Student: The target is a CBS domain-containing protein from Streptomycetaceae.

Target sequence: MPPPTSPTAAGAMIPPDLQISDHTSIDRALDVLRGSHSQYVLIRDDTGRCAGIVTRDQLTAHGAKPWYAENTRVRDIAHEHSPFARPGMPASEAAAAMRERSLTVLPVVDEDGFAVGILTIERLQTLLGTASQDTQEQP

Starting minibinder: HSLTIEEAERILEEIKASGDEDAIEFYESALEGIKKGKLDSDSLLELKSFYQVFKRKQLEEKAKQ

Predicted starting complex, target first:
């Protein structure tokens, strides 16, 4: 039952499992990623809407100084990921925008701005770039 | 809907049983902070999302062995 002529962000996204508040300190965010064995986490603003993504690399780079890591919010170091993808956005369009902006991850948000998924450039390239689906790697 | 503190305490016992020291340290510290009023109620929603990831990774590890 695959009638669509091309995939959308909704068809390519993965669940937005881990989320933290954008006022979370760098120190606490590092603890979250360590405890969950994760490399990035979505952040939410005070209304619960998506405010972007922070990565372990960003947090580690900023977290070397304990006072700074305790006193700086993830919102202050998060790179601007806006505009986010919408579920209906064509996957090829999302991939092109991510490449232009040098993003490896991008939130997918609904009409109200709540996160419903995450796109990764790796997954999008797999879905879009293979006539044979690049599945030949699985002998 | 976020977790209640009672639910979070039951989850902590499950996490402790796993032996995952990193998960234990994080969850125990966060729950203690919530109970002492140092972290707000949004932190319970965070612990819910953390548990979802914890469970998924536990399943992935079990499938490996």
């Amino acid at each position: 039952m695959p009638p669509p002529t091309s995939p959308t962000a909704a068809g390519a996204m993965i669940p937005p499992d881990l989320q933290i508040s954008d006022h979370t300190s760098i120190d606490r965010a590092l603890d979250v990623l360590r405890g969950s064995h994760s490399q990035y986490v979505l952040i939410r603003d005070d209304t619960g809407r998506c405010a972007g993504i922070v990565t372990r690399d960003q947090l580690t780079a900023h977290g070397a100084k304990p006072w700074y890591a305790e006193n700086t919010r993830v919102r202050d170091i998060a790179h601007e990921h806006s505009p986010f993808a919408r579920p209906g956005m064509p996957a090829s369009e999302a991939a092109a925008a991510m490449r232009e902006r040098s993003l490896t991850v991008l939130p997918v948000v609904d009409e109200d701005g709540f996160a419903v998924g995450i796109l990764t450039i790796e997954r999008l390239q797999t879905l879009l770039g293979t006539a044979s689906q690049d599945t030949q790697e699985q002998p | 809907h976020s977790l209640t503190i009672e639910e979070a305490e039951r989850i902590l016992e499950e996490i402790k049983a796993s032996g995952d020291e990193d998960a234990i340290e994080f969850y125990e510290s966060a729950l203690e902070g919530i109970k002492k009023g140092k972290l707000d109620s949004d932190s319970l929603l965070e612990l819910k999302s953390f548990y979802q990831v914890f469970k998924r990774k536990q399943l992935e590890e079990k499938a490996k062995q």

Tutor: All structures and outcomes here are computed, so the rankings reflect predicted interfaces rather than measured affinities.

Student: What happens with V53F+R56K in the binder's third helix?

Tutor: It is predicted to bind worse. V53 rests against target D17 and L18, whereas the larger phenylalanine meets L18 and S36. Lysine preserves R56's salt bridge to D17, but binder K57 loses its hydrogen bond to the backbone of target H37. Neither swap can be blamed alone.

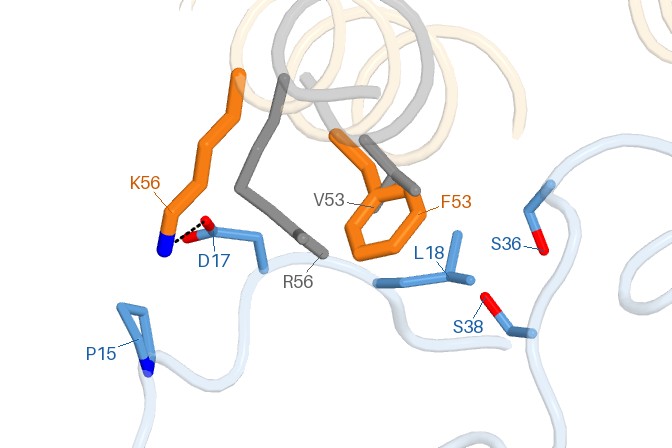
V53F+R56K near target P15, D17, L18, S36 and S38, with old side chains gray, new ones orange and target residues blue. Each close-up shows one of several predicted models, with close polar atoms joined by dashes; the text follows the consensus of the predictions, so the two can differ.

Student: What about D20Y+D22W+R56Y?

Tutor: That is a large predicted loss. Originally, the binder's loop residue D20 hydrogen-bonds to target H37, while D22 in helix 2 and R56 form salt bridges with target R34 and D17, respectively. The variant cannot be placed reliably, plausibly because bulky, neutral rings replace those charged partners.

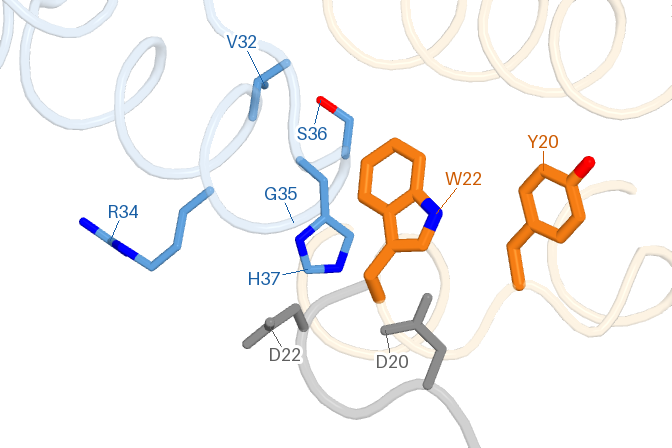
D22W+D20Y beside target V32, R34, G35, S36 and H37.

Student: And D42L+E46Q, in helix 3?

Tutor: It ranks far lower. Binder D42 grazes target R44, while leucine finds no lasting partner. E46 lies against target I20, but glutamine only brushes Q19 and I20, and binder S49 loses its hydrogen bond to the Q19 backbone. Removing two acids near an arginine may contribute.

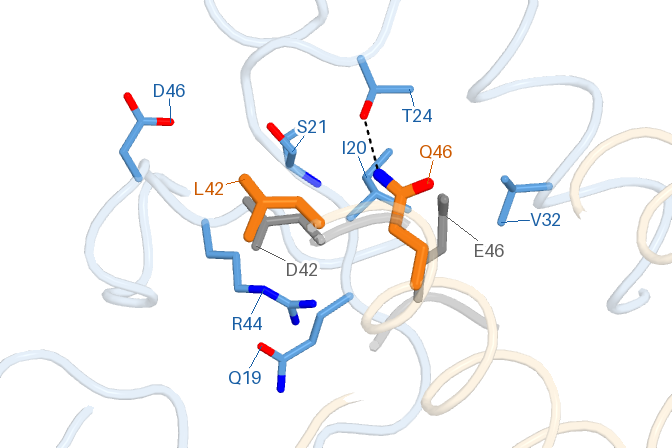
E46Q+D42L with target Q19, I20, S21 and R44 among the surrounding residues.

Student: How does H1M+S29D+V53K fare?

Tutor: It underperforms badly in silico, with no dependable binding arrangement. Of the original residues, only V53 has steady target contacts, with D17 and L18. That makes V53K a tempting suspect, but swaps outside the interface could also disturb the binder's fold.

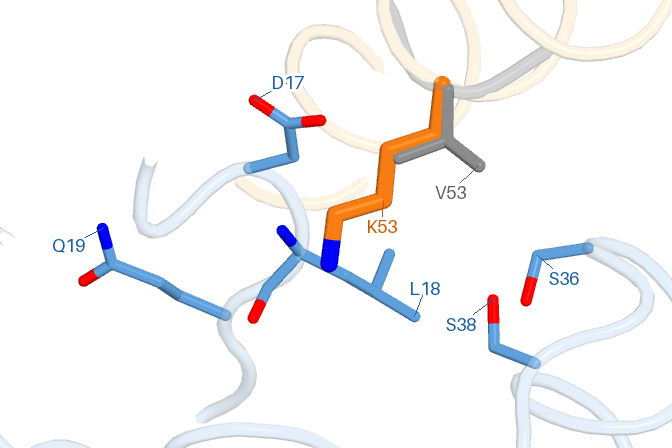
V53K laid onto the earlier design's pose, near target D17, L18, Q19, S36 and S38.

Student: What does D22F+F26V+E46R do?

Tutor: It ranks lower, and the binder docks differently. Position 22 gives up its bridge to target R34 and meets I20, T24, R28 and V32. In helix 2, F26 had leaned on target D31 and V32, while the smaller valine makes only glancing contacts. R46 leaves target I20 and pairs with D17, so a new salt bridge need not mean a better design.

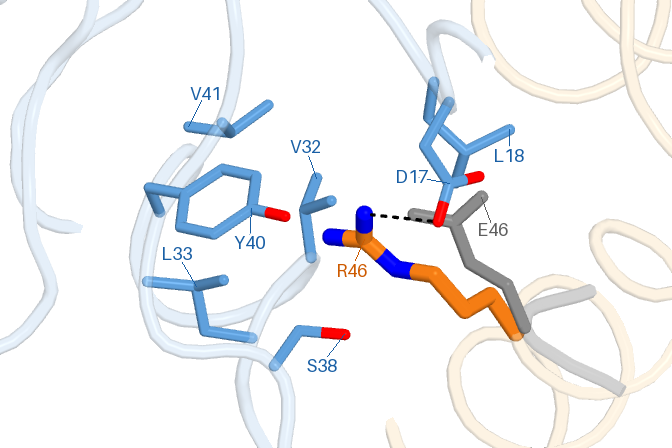
E46R with the old binder laid onto the new pose, near target D17, L18, V32 and S38.

Student: And F26Y+E46K?

Tutor: This variant is predicted to bind far worse. The pose changes again, putting Y26 against target L18, I20 and V32, and K46 in a salt bridge with D17. Both variants with a positive residue at 46 relocate, suggesting that this charge suits the original site poorly, although both also alter F26.

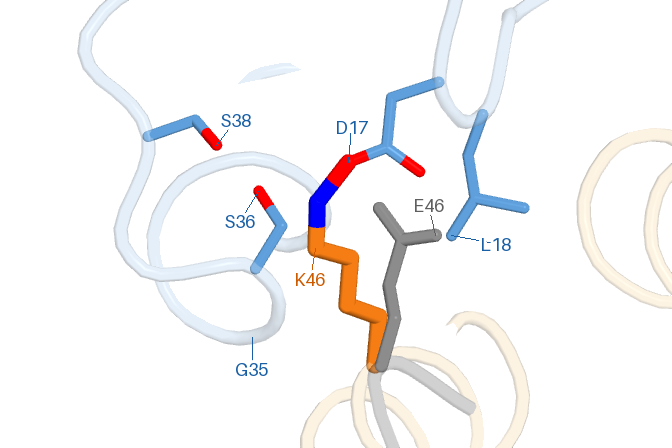
E46K with the old binder laid onto the new pose, beside target D17, L18, G35, S36 and S38.

Student: What comes of A23S+F50W?

Tutor: A large predicted loss. In the running best, A23 in helix 2 skims target G35, and F50 in helix 3 covers G35 and S36. Glycine lacks a side chain, letting a ring approach the backbone closely. Tryptophan may be too large there, but the variant's placement is too uncertain to tell.

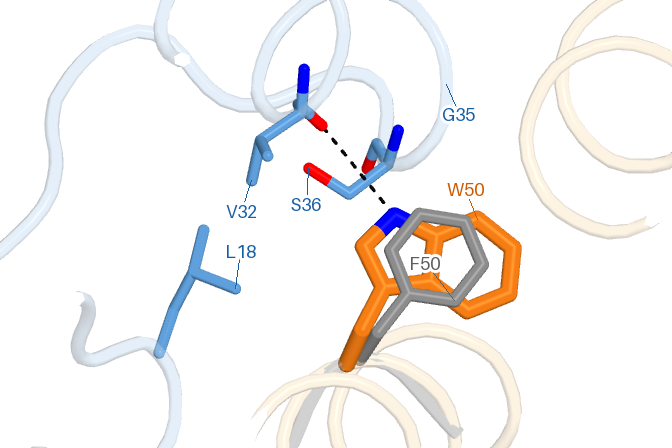
F50W beside target L18, V32, G35 and S36.

Student: Suppose the pair is A23S+F26A?

Tutor: That underperforms in silico. S23 gains a hydrogen bond to the backbone of target G35, but A26 scarcely reaches D31 and G35. The added bond probably cannot repay losing the ring's broad contact with target D31 and V32.

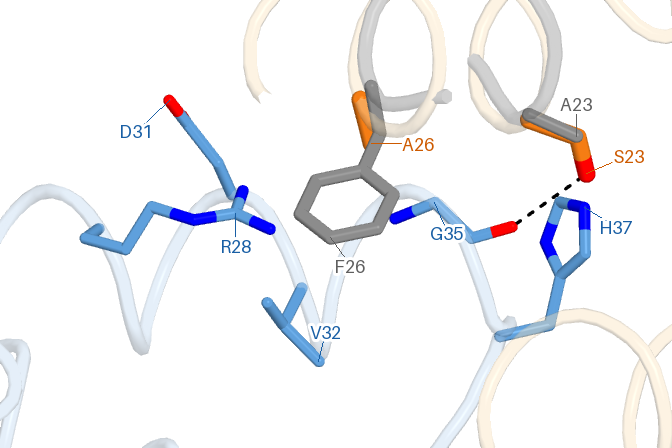
F26A+A23S near target R28, D31, V32, G35 and H37.

Student: How about L45Y+E46D, in helix 3?

Tutor: It is a predicted gain and becomes the running best. Y45 settles against target R44, which leucine only grazed. D46 keeps the contact with target I20, adding a hydrogen bond to the S21 backbone and a salt bridge to R44. The shorter acid seems to position its charge better, though the tyrosine may share the credit.

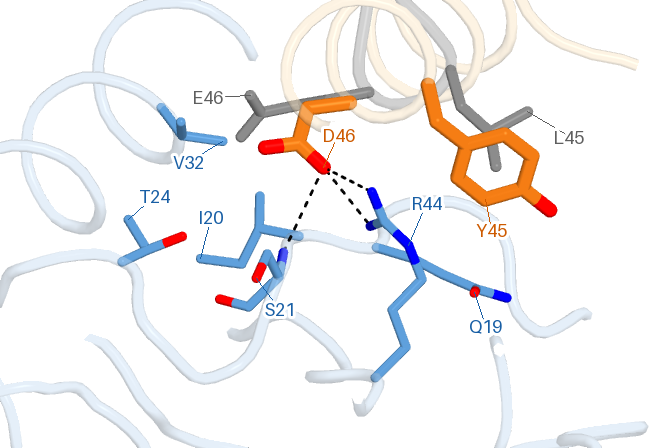
E46D+L45Y among target Q19, I20, S21, T24, V32 and R44.

Student: On that background, what about L39I+S43F+V53H?

Tutor: It ranks higher, so all three swaps carry forward. Loop position 39 still touches target R28, now joined by F43 from helix 3, where serine had no steady partner. Aromatic rings often sit well against arginine. H53 retains valine's contacts and adds hydrogen bonds to target D17 and S38. Elsewhere, binder F26 gains contact with target G35, and binder R56 with P15 and D17, although K57 loses its bond to the target's H37 backbone. No swap's contribution is isolated.

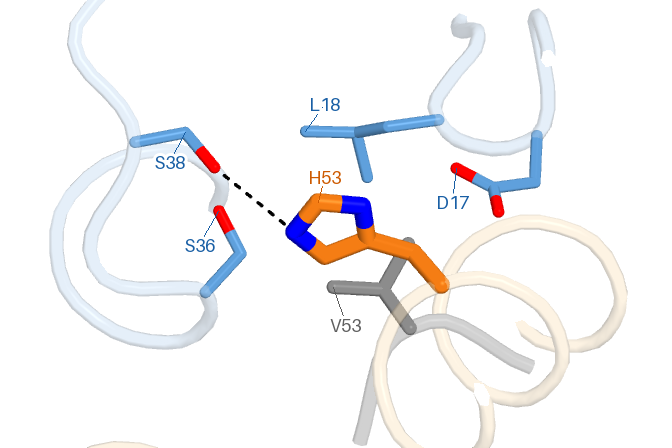
V53H beside target D17, L18, S36 and S38.

Student: What happens with F43L+F50L?

Tutor: Predicted binding is far worse. L43 hardly reaches target R28, and binder I39 loses its hold there too. Position 50 moves from target G35 and S36 to L18 and V32. Leucine is still hydrophobic, so ring size or flatness seems to matter at one or both positions.

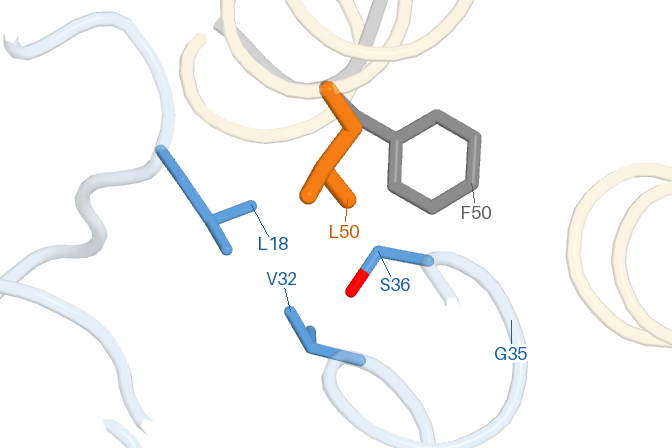
F50L near target L18, V32, G35 and S36.

Student: And H1S+K38E?

Tutor: The ranking is essentially unchanged. Both are loop positions without steady target contact before or after, which probably explains why even a charge reversal is tolerated. Neither swap is kept.

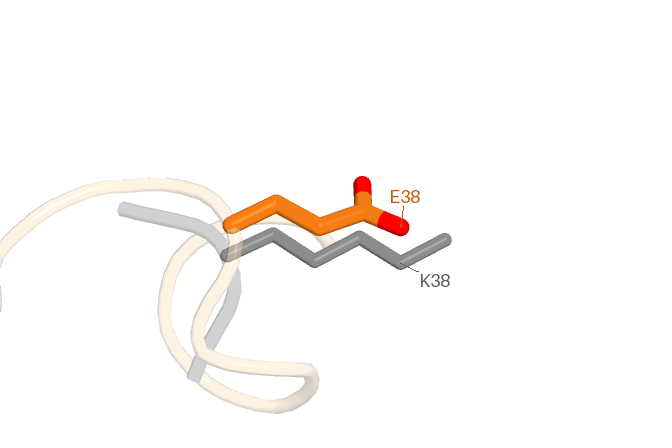
K38E, with no target residue close enough to draw.

Student: How does A23N+F50N compare?

Tutor: It is a predicted loss. N23 sits more fully against target G35, but N50 only skims the surface that phenylalanine covered. Binder D22 also loses its bridge to target R34. New contacts, from binder D46 to target T24 and binder H53 to target S36, apparently do not compensate.

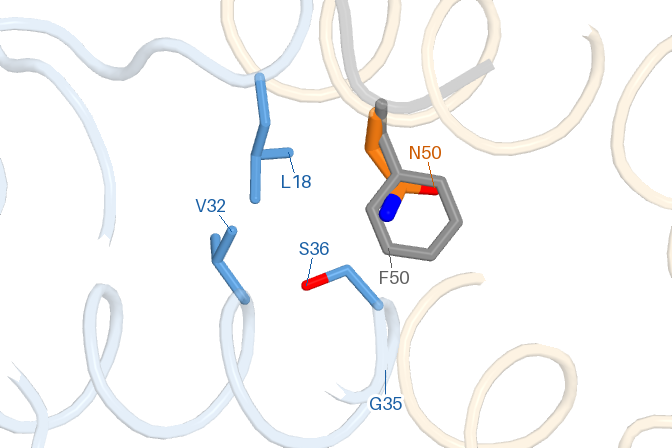
F50N beside target L18, V32, G35 and S36.

Student: What about D22F+H53L+R56M?

Tutor: It ranks lower. F22 and L53 keep their neighbors, but lose the bridge to target R34 and the hydrogen bonds to D17 and S38, respectively. M56 gives up the D17 bridge. Although binder K57 gains hydrogen bonds to the backbone of target S36 and H37, hydrophobic side chains seem a poor substitute for this polar network.

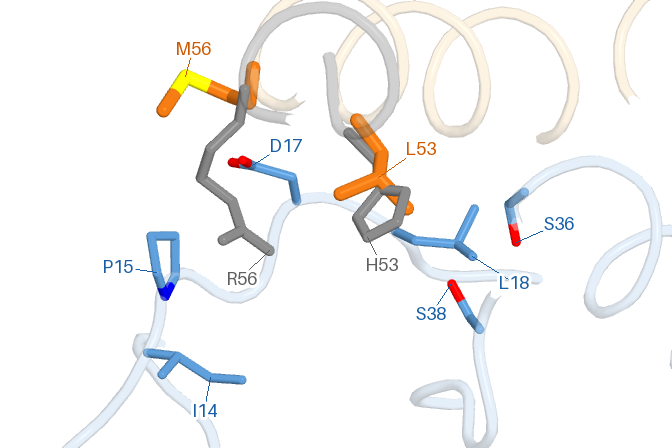
H53L+R56M near target I14, P15, D17, L18, S36 and S38.

Student: And Q52R+L59A+K62A, along helix 3?

Tutor: It ranks about level and is not retained. R52 meets target D17 more fully than glutamine did, without an evident benefit. Binder positions 59 and 62 have no steady target partner in either form.

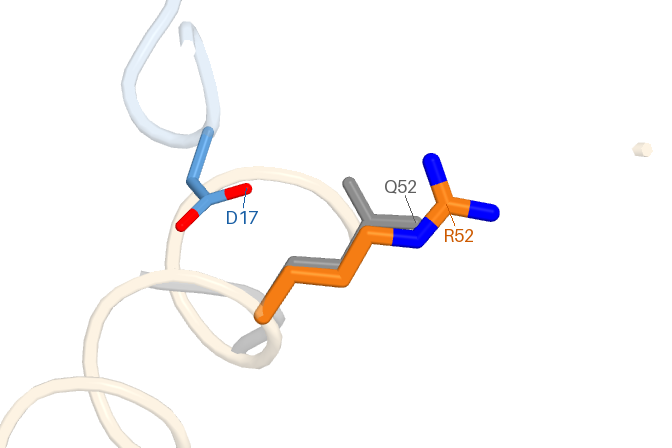
Q52R beside target D17.

Student: What does Q52R+H53K do?

Tutor: Predicted binding stays about the same, so the running best stands. R52 again meets target D17. K53 stays against D17 and L18 but loses histidine's hydrogen bonds, and binder S49 loses one to the D17 backbone. Added contacts from binder F50 to target L18 and binder K57 to target H37 may compensate. Lysine is thus tolerated here, a caution against blaming V53K alone earlier.

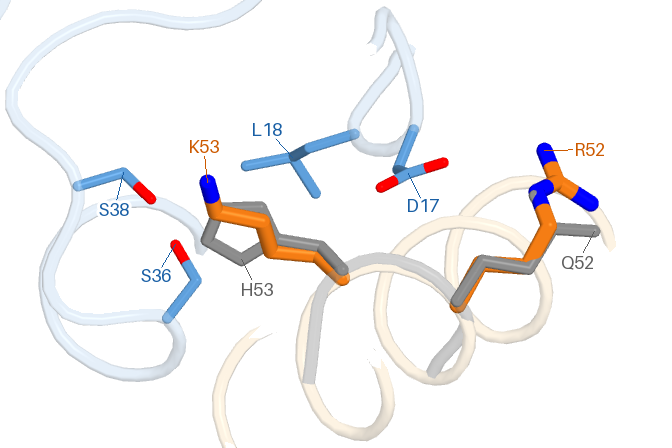
H53K+Q52R near target D17, L18, S36 and S38.

Student: Which design is best overall?

Tutor: The one carrying L39I+S43F+L45Y+E46D+V53H. It far outperforms the start in silico, with a confidently predicted interface.

Final sequence: HSLTIEEAERILEEIKASGDEDAIEFYESALEGIKKGKIDSDFLYDLKSFYQHFKRKQLEEKAKQ

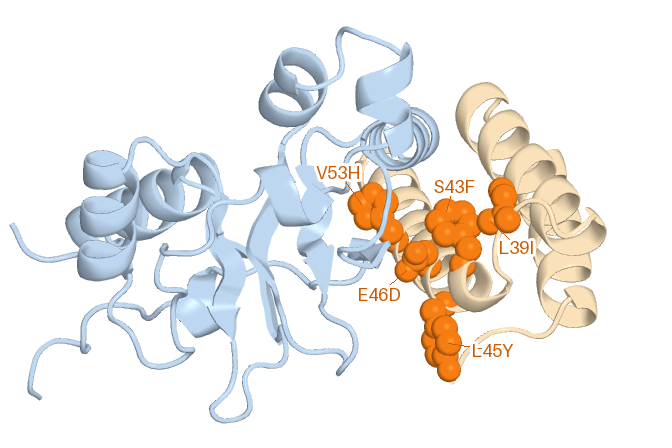
The final complex, with the target pale blue, the binder pale orange and side chains that differ from the start as orange spheres.

Student: What does this target want from a binder?

Tutor: The predictions favor phenylalanines at binder positions 26 and 50, covering target D31, V32, G35 and S36. They also favor rings against the target's arginines: F43, beside I39, on R28, and Y45 on R44.

Around these, they favor matched polar partners. A short acid at binder 46 serves target R44 and the S21 backbone. Binder D22 and E25 pair with target R34, and binder D20 with H37. Binder S49 bonds to the backbone of target D17 and Q19, while a positive residue at 56 pairs with D17. Histidine at 53 reaches target D17 and S38, though lysine alongside R52 does about as well.

Because the swaps came in groups, these preferences are inferences. The predictions argue against replacing F26 or F50, neutralizing or reversing the charge at 46, and trading the binder's salt bridges for hydrophobic bulk.